# Designing a minibinder against Hymenobacter TonB

The target is the energy transducer TonB from Hymenobacter.

Target sequence: MRPHFTGGDAALISYMTKNMHYPDGARQLKVTGKVYIRFILSAAGRITDASVVRGPGGGLNEEALRLVWLMPPWQPGYQRGQAVRVVCTMPIEFQL

Starting binder sequence: MIEAEFELLDVREIKEPGFFVVQYIARDVKSGEEFWIGAPVDVNKDGSLDFDEIVIFKLSGDEDLTQDVDLNSEFLNQLKPKIRKIIKETLKKQ

The predicted pose of the binder on its target:
Amino acid sequence: MRPHFTGGDAALISYMTKNMHYPDGARQLKVTGKVYIRFILSAAGRITDASVVRGPGGGLNEEALRLVWLMPPWQPGYQRGQAVRVVCTMPIEFQL
Amino acid sequence: MIEAEFELLDVREIKEPGFFVVQYIARDVKSGEEFWIGAPVDVNKDGSLDFDEIVIFKLSGDEDLTQDVDLNSEFLNQLKPKIRKIIKETLKKQ
């Protein structure tokens, strides 16, 4: 069973909306786009590692990392009935 | 004013871009309601700490309460001295 953000996709969207801080420099230079973050979820659903796979830069990569590191625990992934460590990749989109 | 107990879950230094994340469970003593808290903290060159808004997630019903300004301020004010102590101890071990 795949892991999912606690509360599902609606809660994830709400988290992003409520917690994203568009960096001032990126806003001034009109830098937009998707940052792809690879992260690891522990068997307890906690973020234990996160890195940028690809992103537009300009401060957006750093804000995306902050958002991932501040996430509450996810519902963990399961394999053969046991919670397991899972590697995930997620796009975080920045629009003006 | 919320009377809350705080349980430390994790202290993590994120070297790039350079900040700490401190995580707690807060439990409202009167209601028993529990909240997950993520606190981002920057360390300035002079060693002082800059606190930003914490992330607050109500565990019963999976509700993000970060934008509840009064709750955010209340929890953050109670957590600041605890977080300063923990970060100071973490930096000593380096």

All structures and binding effects here come from computation, not measurement.

## Trial 1: W36Y/P40Y

In the W36Y/P40Y variant, predicted recognition of the target is poorer than in the starting design. Both positions lie on binder strand 3, where W36 covers target L70, M71, P72 and P73, and P40 meets that same leucine. The variant cannot be placed reliably; perhaps tyrosines fit this nonpolar patch less well.

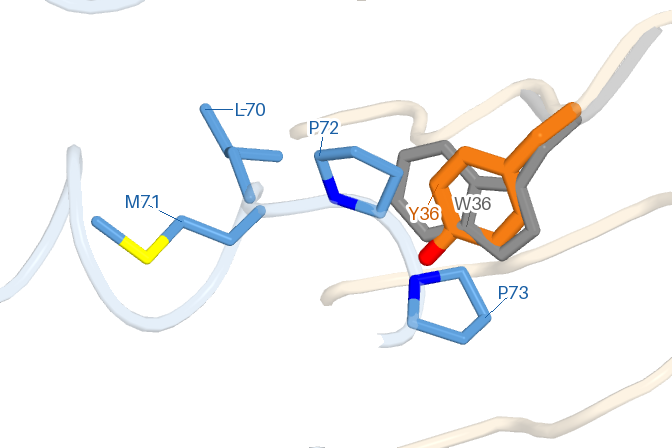
W36Y, overlaid on the earlier pose beside target L70, M71, P72 and P73, with the old side chain gray, the new one orange and target residues blue. Each close-up shows one of several predicted models, with close polar atoms joined by dashes; only those that persist from model to model count as bonds in the text.

## Trial 2: V55M/Q67N

Relative to the current lead, still the starting design, V55M/Q67N is predicted to bind worse. Binder V55 rests on target L70, while the binder's loop residue Q67 hydrogen-bonds to the backbone of target K18. Methionine might crowd its site, or asparagine fall short, but the new pose is too uncertain to tell.

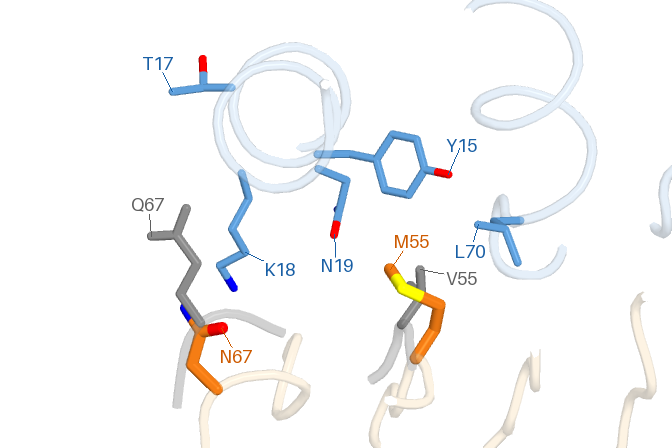
V55M/Q67N with target Y15, T17, K18, N19 and L70.

## Trial 3: Q23M/D62N

For Q23M/D62N, the computed affinity declines. Binder Q23, on strand 2, grazes target R46 and W69; binder D62, on strand 6, lies against target T6 and G7. The swaps remove a polar amide and a negative charge, and no dependable pose shows which loss matters.

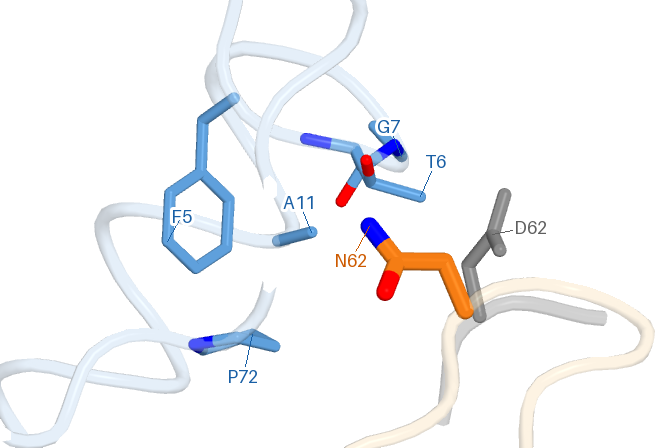
D62N, overlaid on the earlier pose, with target F5, T6, G7, A11 and P72.

## Trial 4: P17K/V55I

Consider P17K/V55I, which is expected to worsen binding. The binder's P17 touches target E62, so lysine offers a complementary charge, though it may loosen the loop. Isoleucine adds bulk beside target L70. The variant's placement is unresolved, as is the cause.

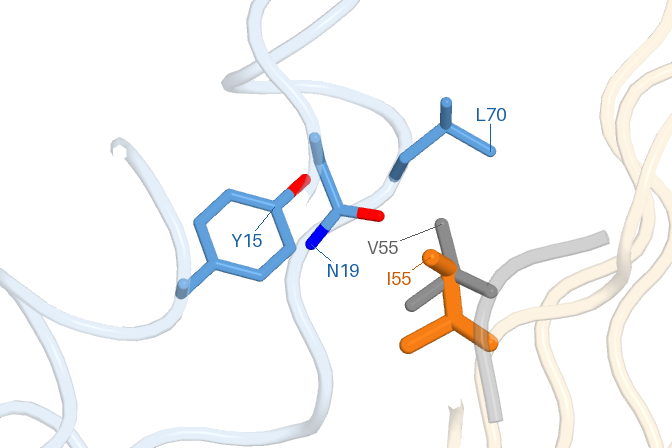
V55I with target Y15, N19 and L70.

## Trial 5: F19T

With F19T, modelled recognition is poorer. Binder F19, on strand 2, only brushes target R66, yet the threonine variant finds no convincing pose. So faint a contact does not explain the result.

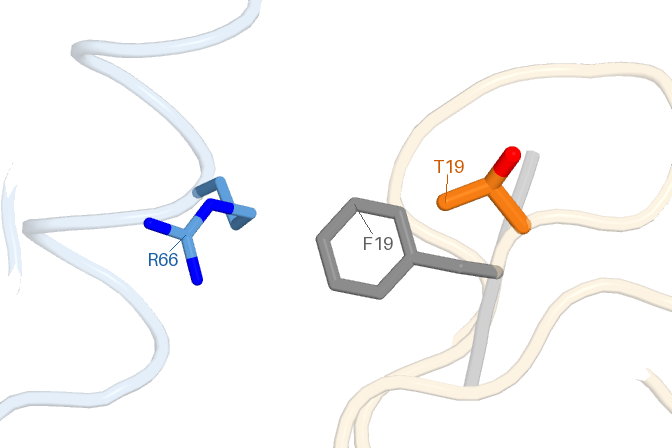
F19T beside target R66.

## Trial 6: D10Y/A39G

Against the current lead, D10Y/A39G is predicted to bind worse, so the starting design stays. Binder D10 and A39 only skim target R46 and L70, respectively, and the new contacts are uncertain. Glycine could destabilize strand 3, although the tyrosine may also be responsible.

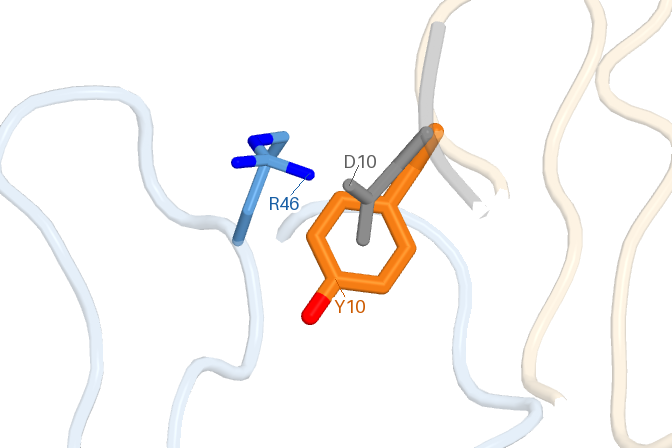
D10Y, overlaid on the earlier pose, beside target R46.

## Trial 7: Q23R/N72Q

For Q23R/N72Q, predicted affinity improves greatly, and this becomes the current lead. Where glutamine hardly reached the target, R23 hydrogen-bonds to the backbone of target I47 and lies against W69. Arginine's length and flat, charged tip suit a backbone carbonyl beside an aromatic ring. Binder position 72 makes no lasting contact before or after, so R23 is the likelier contributor, though the swaps are not separated.

Elsewhere, binder L9 gains contact with target R46, and binder R12 bonds to the backbone of target T48. Some contacts lapse, including binder D64's backbone hydrogen bond to target K18.

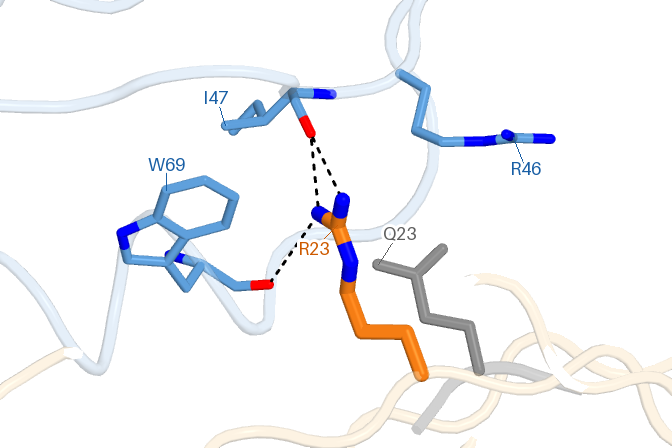
Q23R with target R46, I47 and W69.

## Trial 8: W36L/G38W

Take W36L/G38W, which sharply worsens computed binding. In the current lead, W36 hydrogen-bonds to the backbone of target L70 and M71 and spreads over M71, P72 and P73. Leucine has neither that breadth nor a side-chain donor, and tryptophan at binder position 38 may crowd target L70. Without a reliable pose, either explanation remains possible.

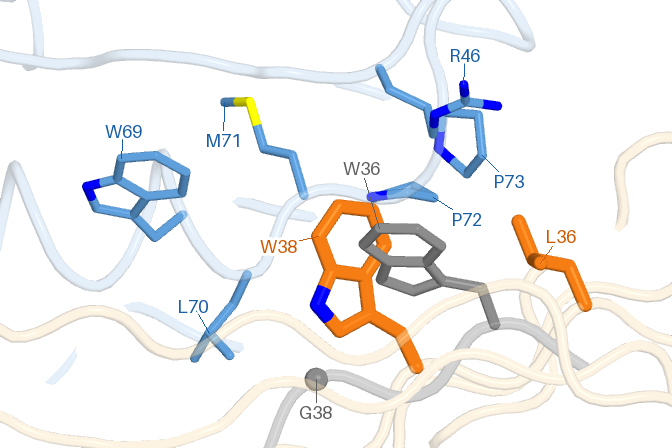
W36L/G38W with target R46, W69, L70, M71, P72 and P73.

## Trial 9: G18N/T66S

In the G18N/T66S variant, predicted recognition is better, and both swaps carry forward. Neither new residue touches the target steadily, and binder T66 only grazed target N19. Any benefit seems indirect: binder I14 now meets target E62 and L65, while binder W36 trades its hydrogen bond to target L70 for packing.

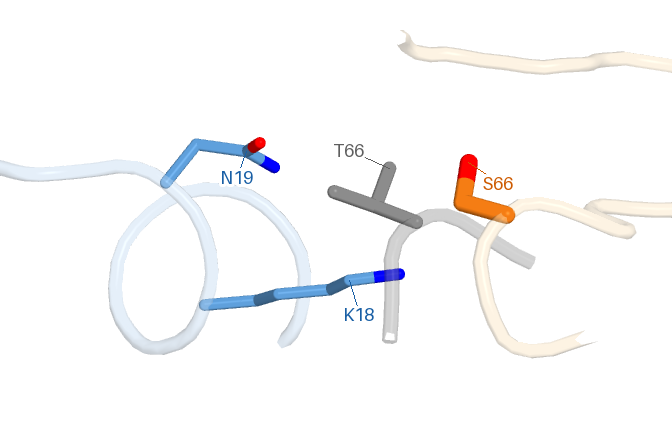
T66S with target K18 and N19.

## Trial 10: R23H/L59W

Relative to the current lead, R23H/L59W is expected to bind far worse. Histidine probably cannot match arginine's reach to the backbone of target I47. However, tryptophan also enlarges a binder loop residue that just reached target P73, and no trustworthy pose separates the effects.

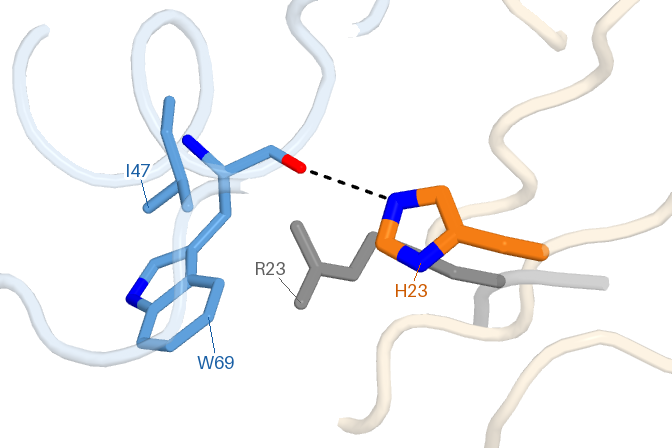
R23H with target I47 and W69.

## Trial 11: R23E

For R23E alone, computed affinity declines steeply. The hydrogen bond to target I47 and the packing on W69 disappear, the pose shifts, and binder L9 and I14 lose contacts too. This isolates binder position 23 as important, plausibly because glutamate is shorter, negative and unable to donate that bond.

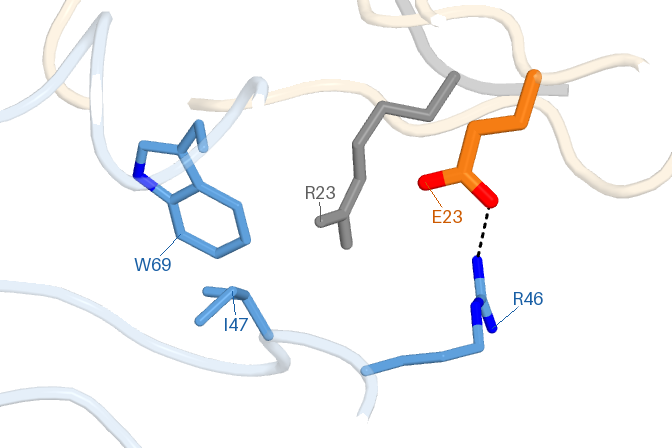
R23E with target R46, I47 and W69.

## Trial 12: D10H/E16I

Consider D10H/E16I, which is predicted to weaken binding greatly. Binder H10 engages target W69 more than aspartate did, while binder position 16 still only skims target E62. Binder D64 gains a salt bridge to target K18, but binder I14 leaves target E62 and L65, a loss that may outweigh the gains.

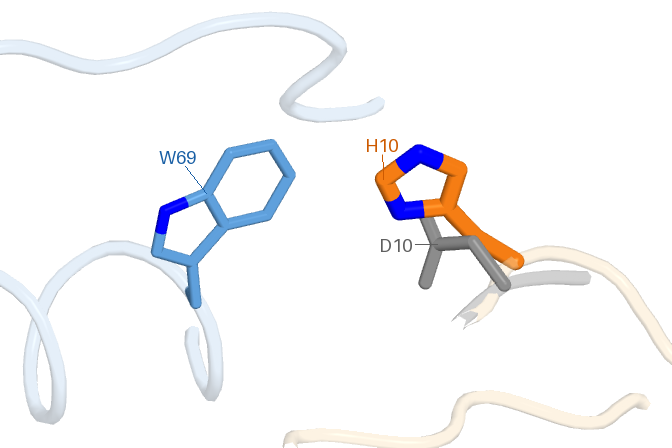
D10H beside target W69.

## Trial 13: A39G/Q67H

With A39G/Q67H, modelled recognition is far poorer. Binder A39 and Q67 have only glancing contacts with target L70 and K18, respectively, and the variant has no clear placement. Both pairs containing A39G fare worse, which fits a weakened strand without proving it.

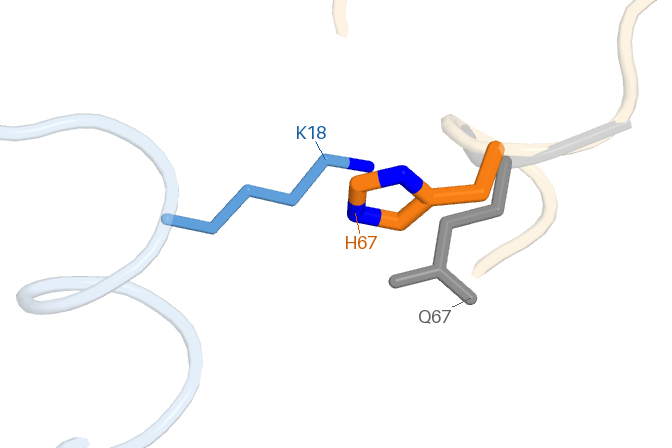
Q67H, overlaid on the earlier pose, beside target K18.

## Trial 14: F19T

Compared with the current lead, F19T is predicted to bind better, and it is kept. Binder F19 now lies against target E62 and R66; threonine retains only the arginine contact. The same swap lost in trial 5, so context matters. Perhaps a small, strand-favoring residue helps only once its neighbors hold the target.

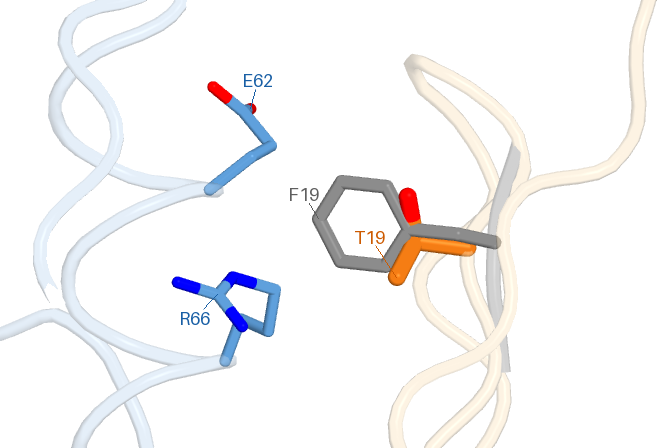
F19T with target E62 and R66.

## Trial 15: L9A/R12E

For L9A/R12E, expected affinity falls sharply. On binder strand 1, A9 makes a backbone hydrogen bond to target R46 in place of leucine's packing, and E12 touches target W69 as arginine did. Binder I14 moves from target E62, L65 and R66 onto W69. That rearrangement, the smaller side chain or a negative charge beside the ring could each contribute.

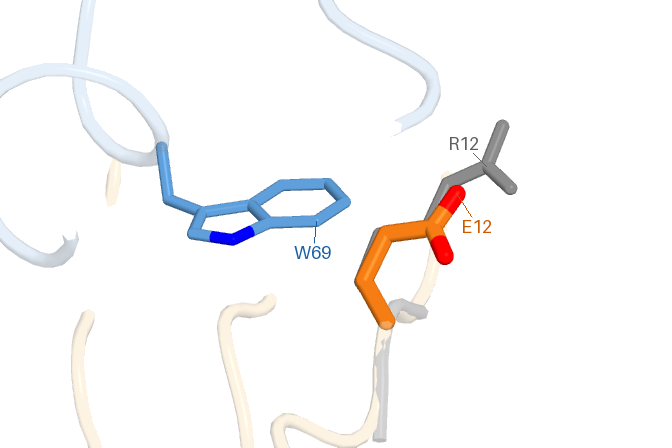
R12E beside target W69, with the old binder overlaid on the new pose.

## Trial 16: L9V/V21M

Take L9V/V21M, which makes predicted binding much worse. Both residues keep their partners: target R46 for V9, and target R66, W69 and L70 for M21. Yet binder I14 loses target E62 and R66, and binder W36 loses target L70, suggesting that altered side-chain sizes disturb the surrounding fit.

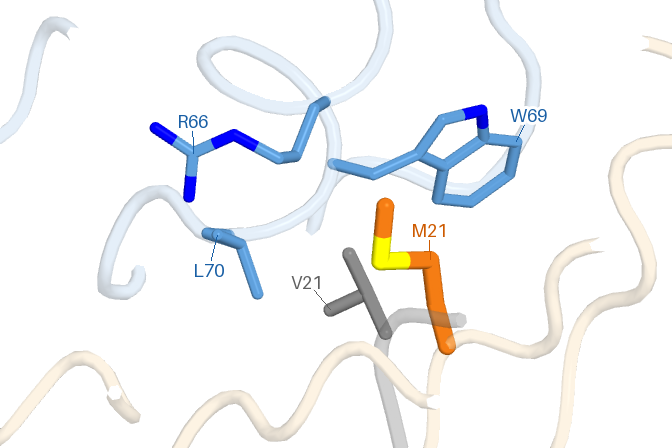
V21M with target R66, W69 and L70.

## Trial 17: I14L/D64A

In the I14L/D64A variant, computed recognition is poorer. Leucine keeps target R66 but exchanges E62 and L65 for W69, while alanine removes the salt bridge between binder D64 and target K18. Either change could account for the decline.

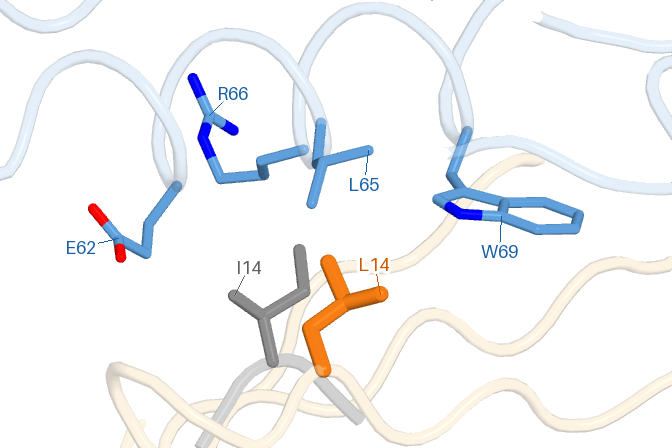
I14L with target E62, L65, R66 and W69.

## Trial 18: P17A/D42N

Relative to the current lead, P17A/D42N is predicted to bind better, and both swaps stay. Binder A17 settles against target E62, which proline only brushed, and binder E16 joins it despite the like charges. Binder position 42 has no steady contact either way. A more pliable loop may help, but an effect of removing the aspartate's charge cannot be excluded.

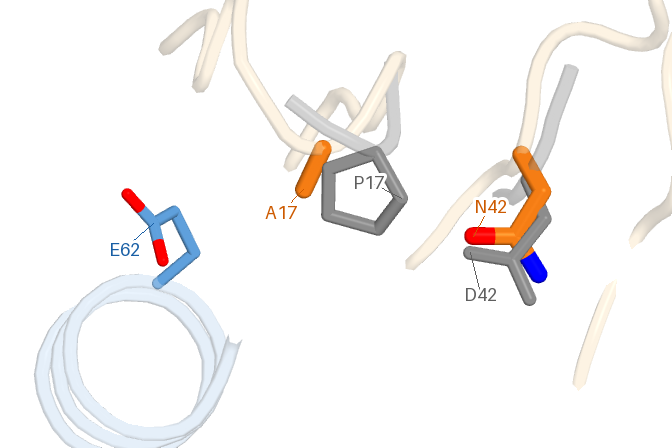
P17A/D42N with target E62.

## What the predictions favor

The best design carries G18N/T66S, Q23R/N72Q, F19T and P17A/D42N. It is predicted to bind far better than the start, with a confidently modelled interface.

Final binder sequence: MIEAEFELLDVREIKEANTFVVRYIARDVKSGEEFWIGAPVNVNKDGSLDFDEIVIFKLSGDEDLSQDVDLQSEFLNQLKPKIRKIIKETLKKQ

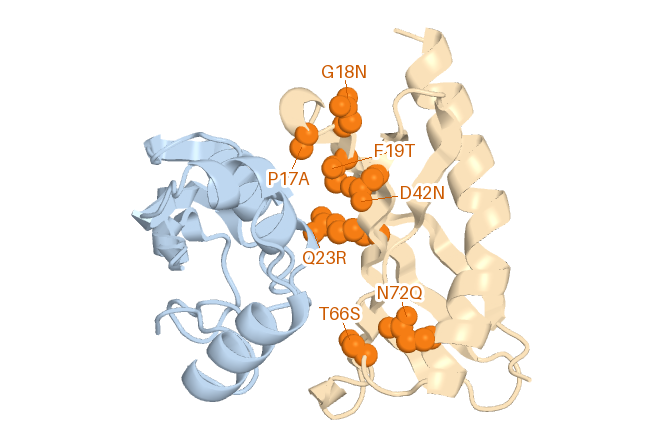
The final complex, with the target pale blue, the binder pale orange and side chains that differ from the start as orange spheres.

The predictions favor a binder that covers the target's nonpolar stretch from W69 to P73. The binder supplies a broad aromatic at W36, compact side chains at V21, P40 and V55 around target L70, and F57 against target P72. Beside this patch, long, positive hydrogen-bond donors suit binder positions 23 and 12, reaching the target backbone around I47 and T48. The evidence is strongest for R23.

Along the target helix, the favored arrangement has binder I14 against target E62, L65 and R66, with small residues at binder positions 17 and 19; threonine at 19 helps only in the later background. Binder L9 covers target R46, while the binder's acidic D62 and D64 pair with target Q75 and K18, respectively.

The clearest thing to avoid is glutamate at binder position 23. Paired swaps also caution, less decisively, against shrinking W36 or L9, enlarging V21 or V55, and placing glycine at binder position 39. Added contact with target W69 is not enough when binder I14 slips away from target E62.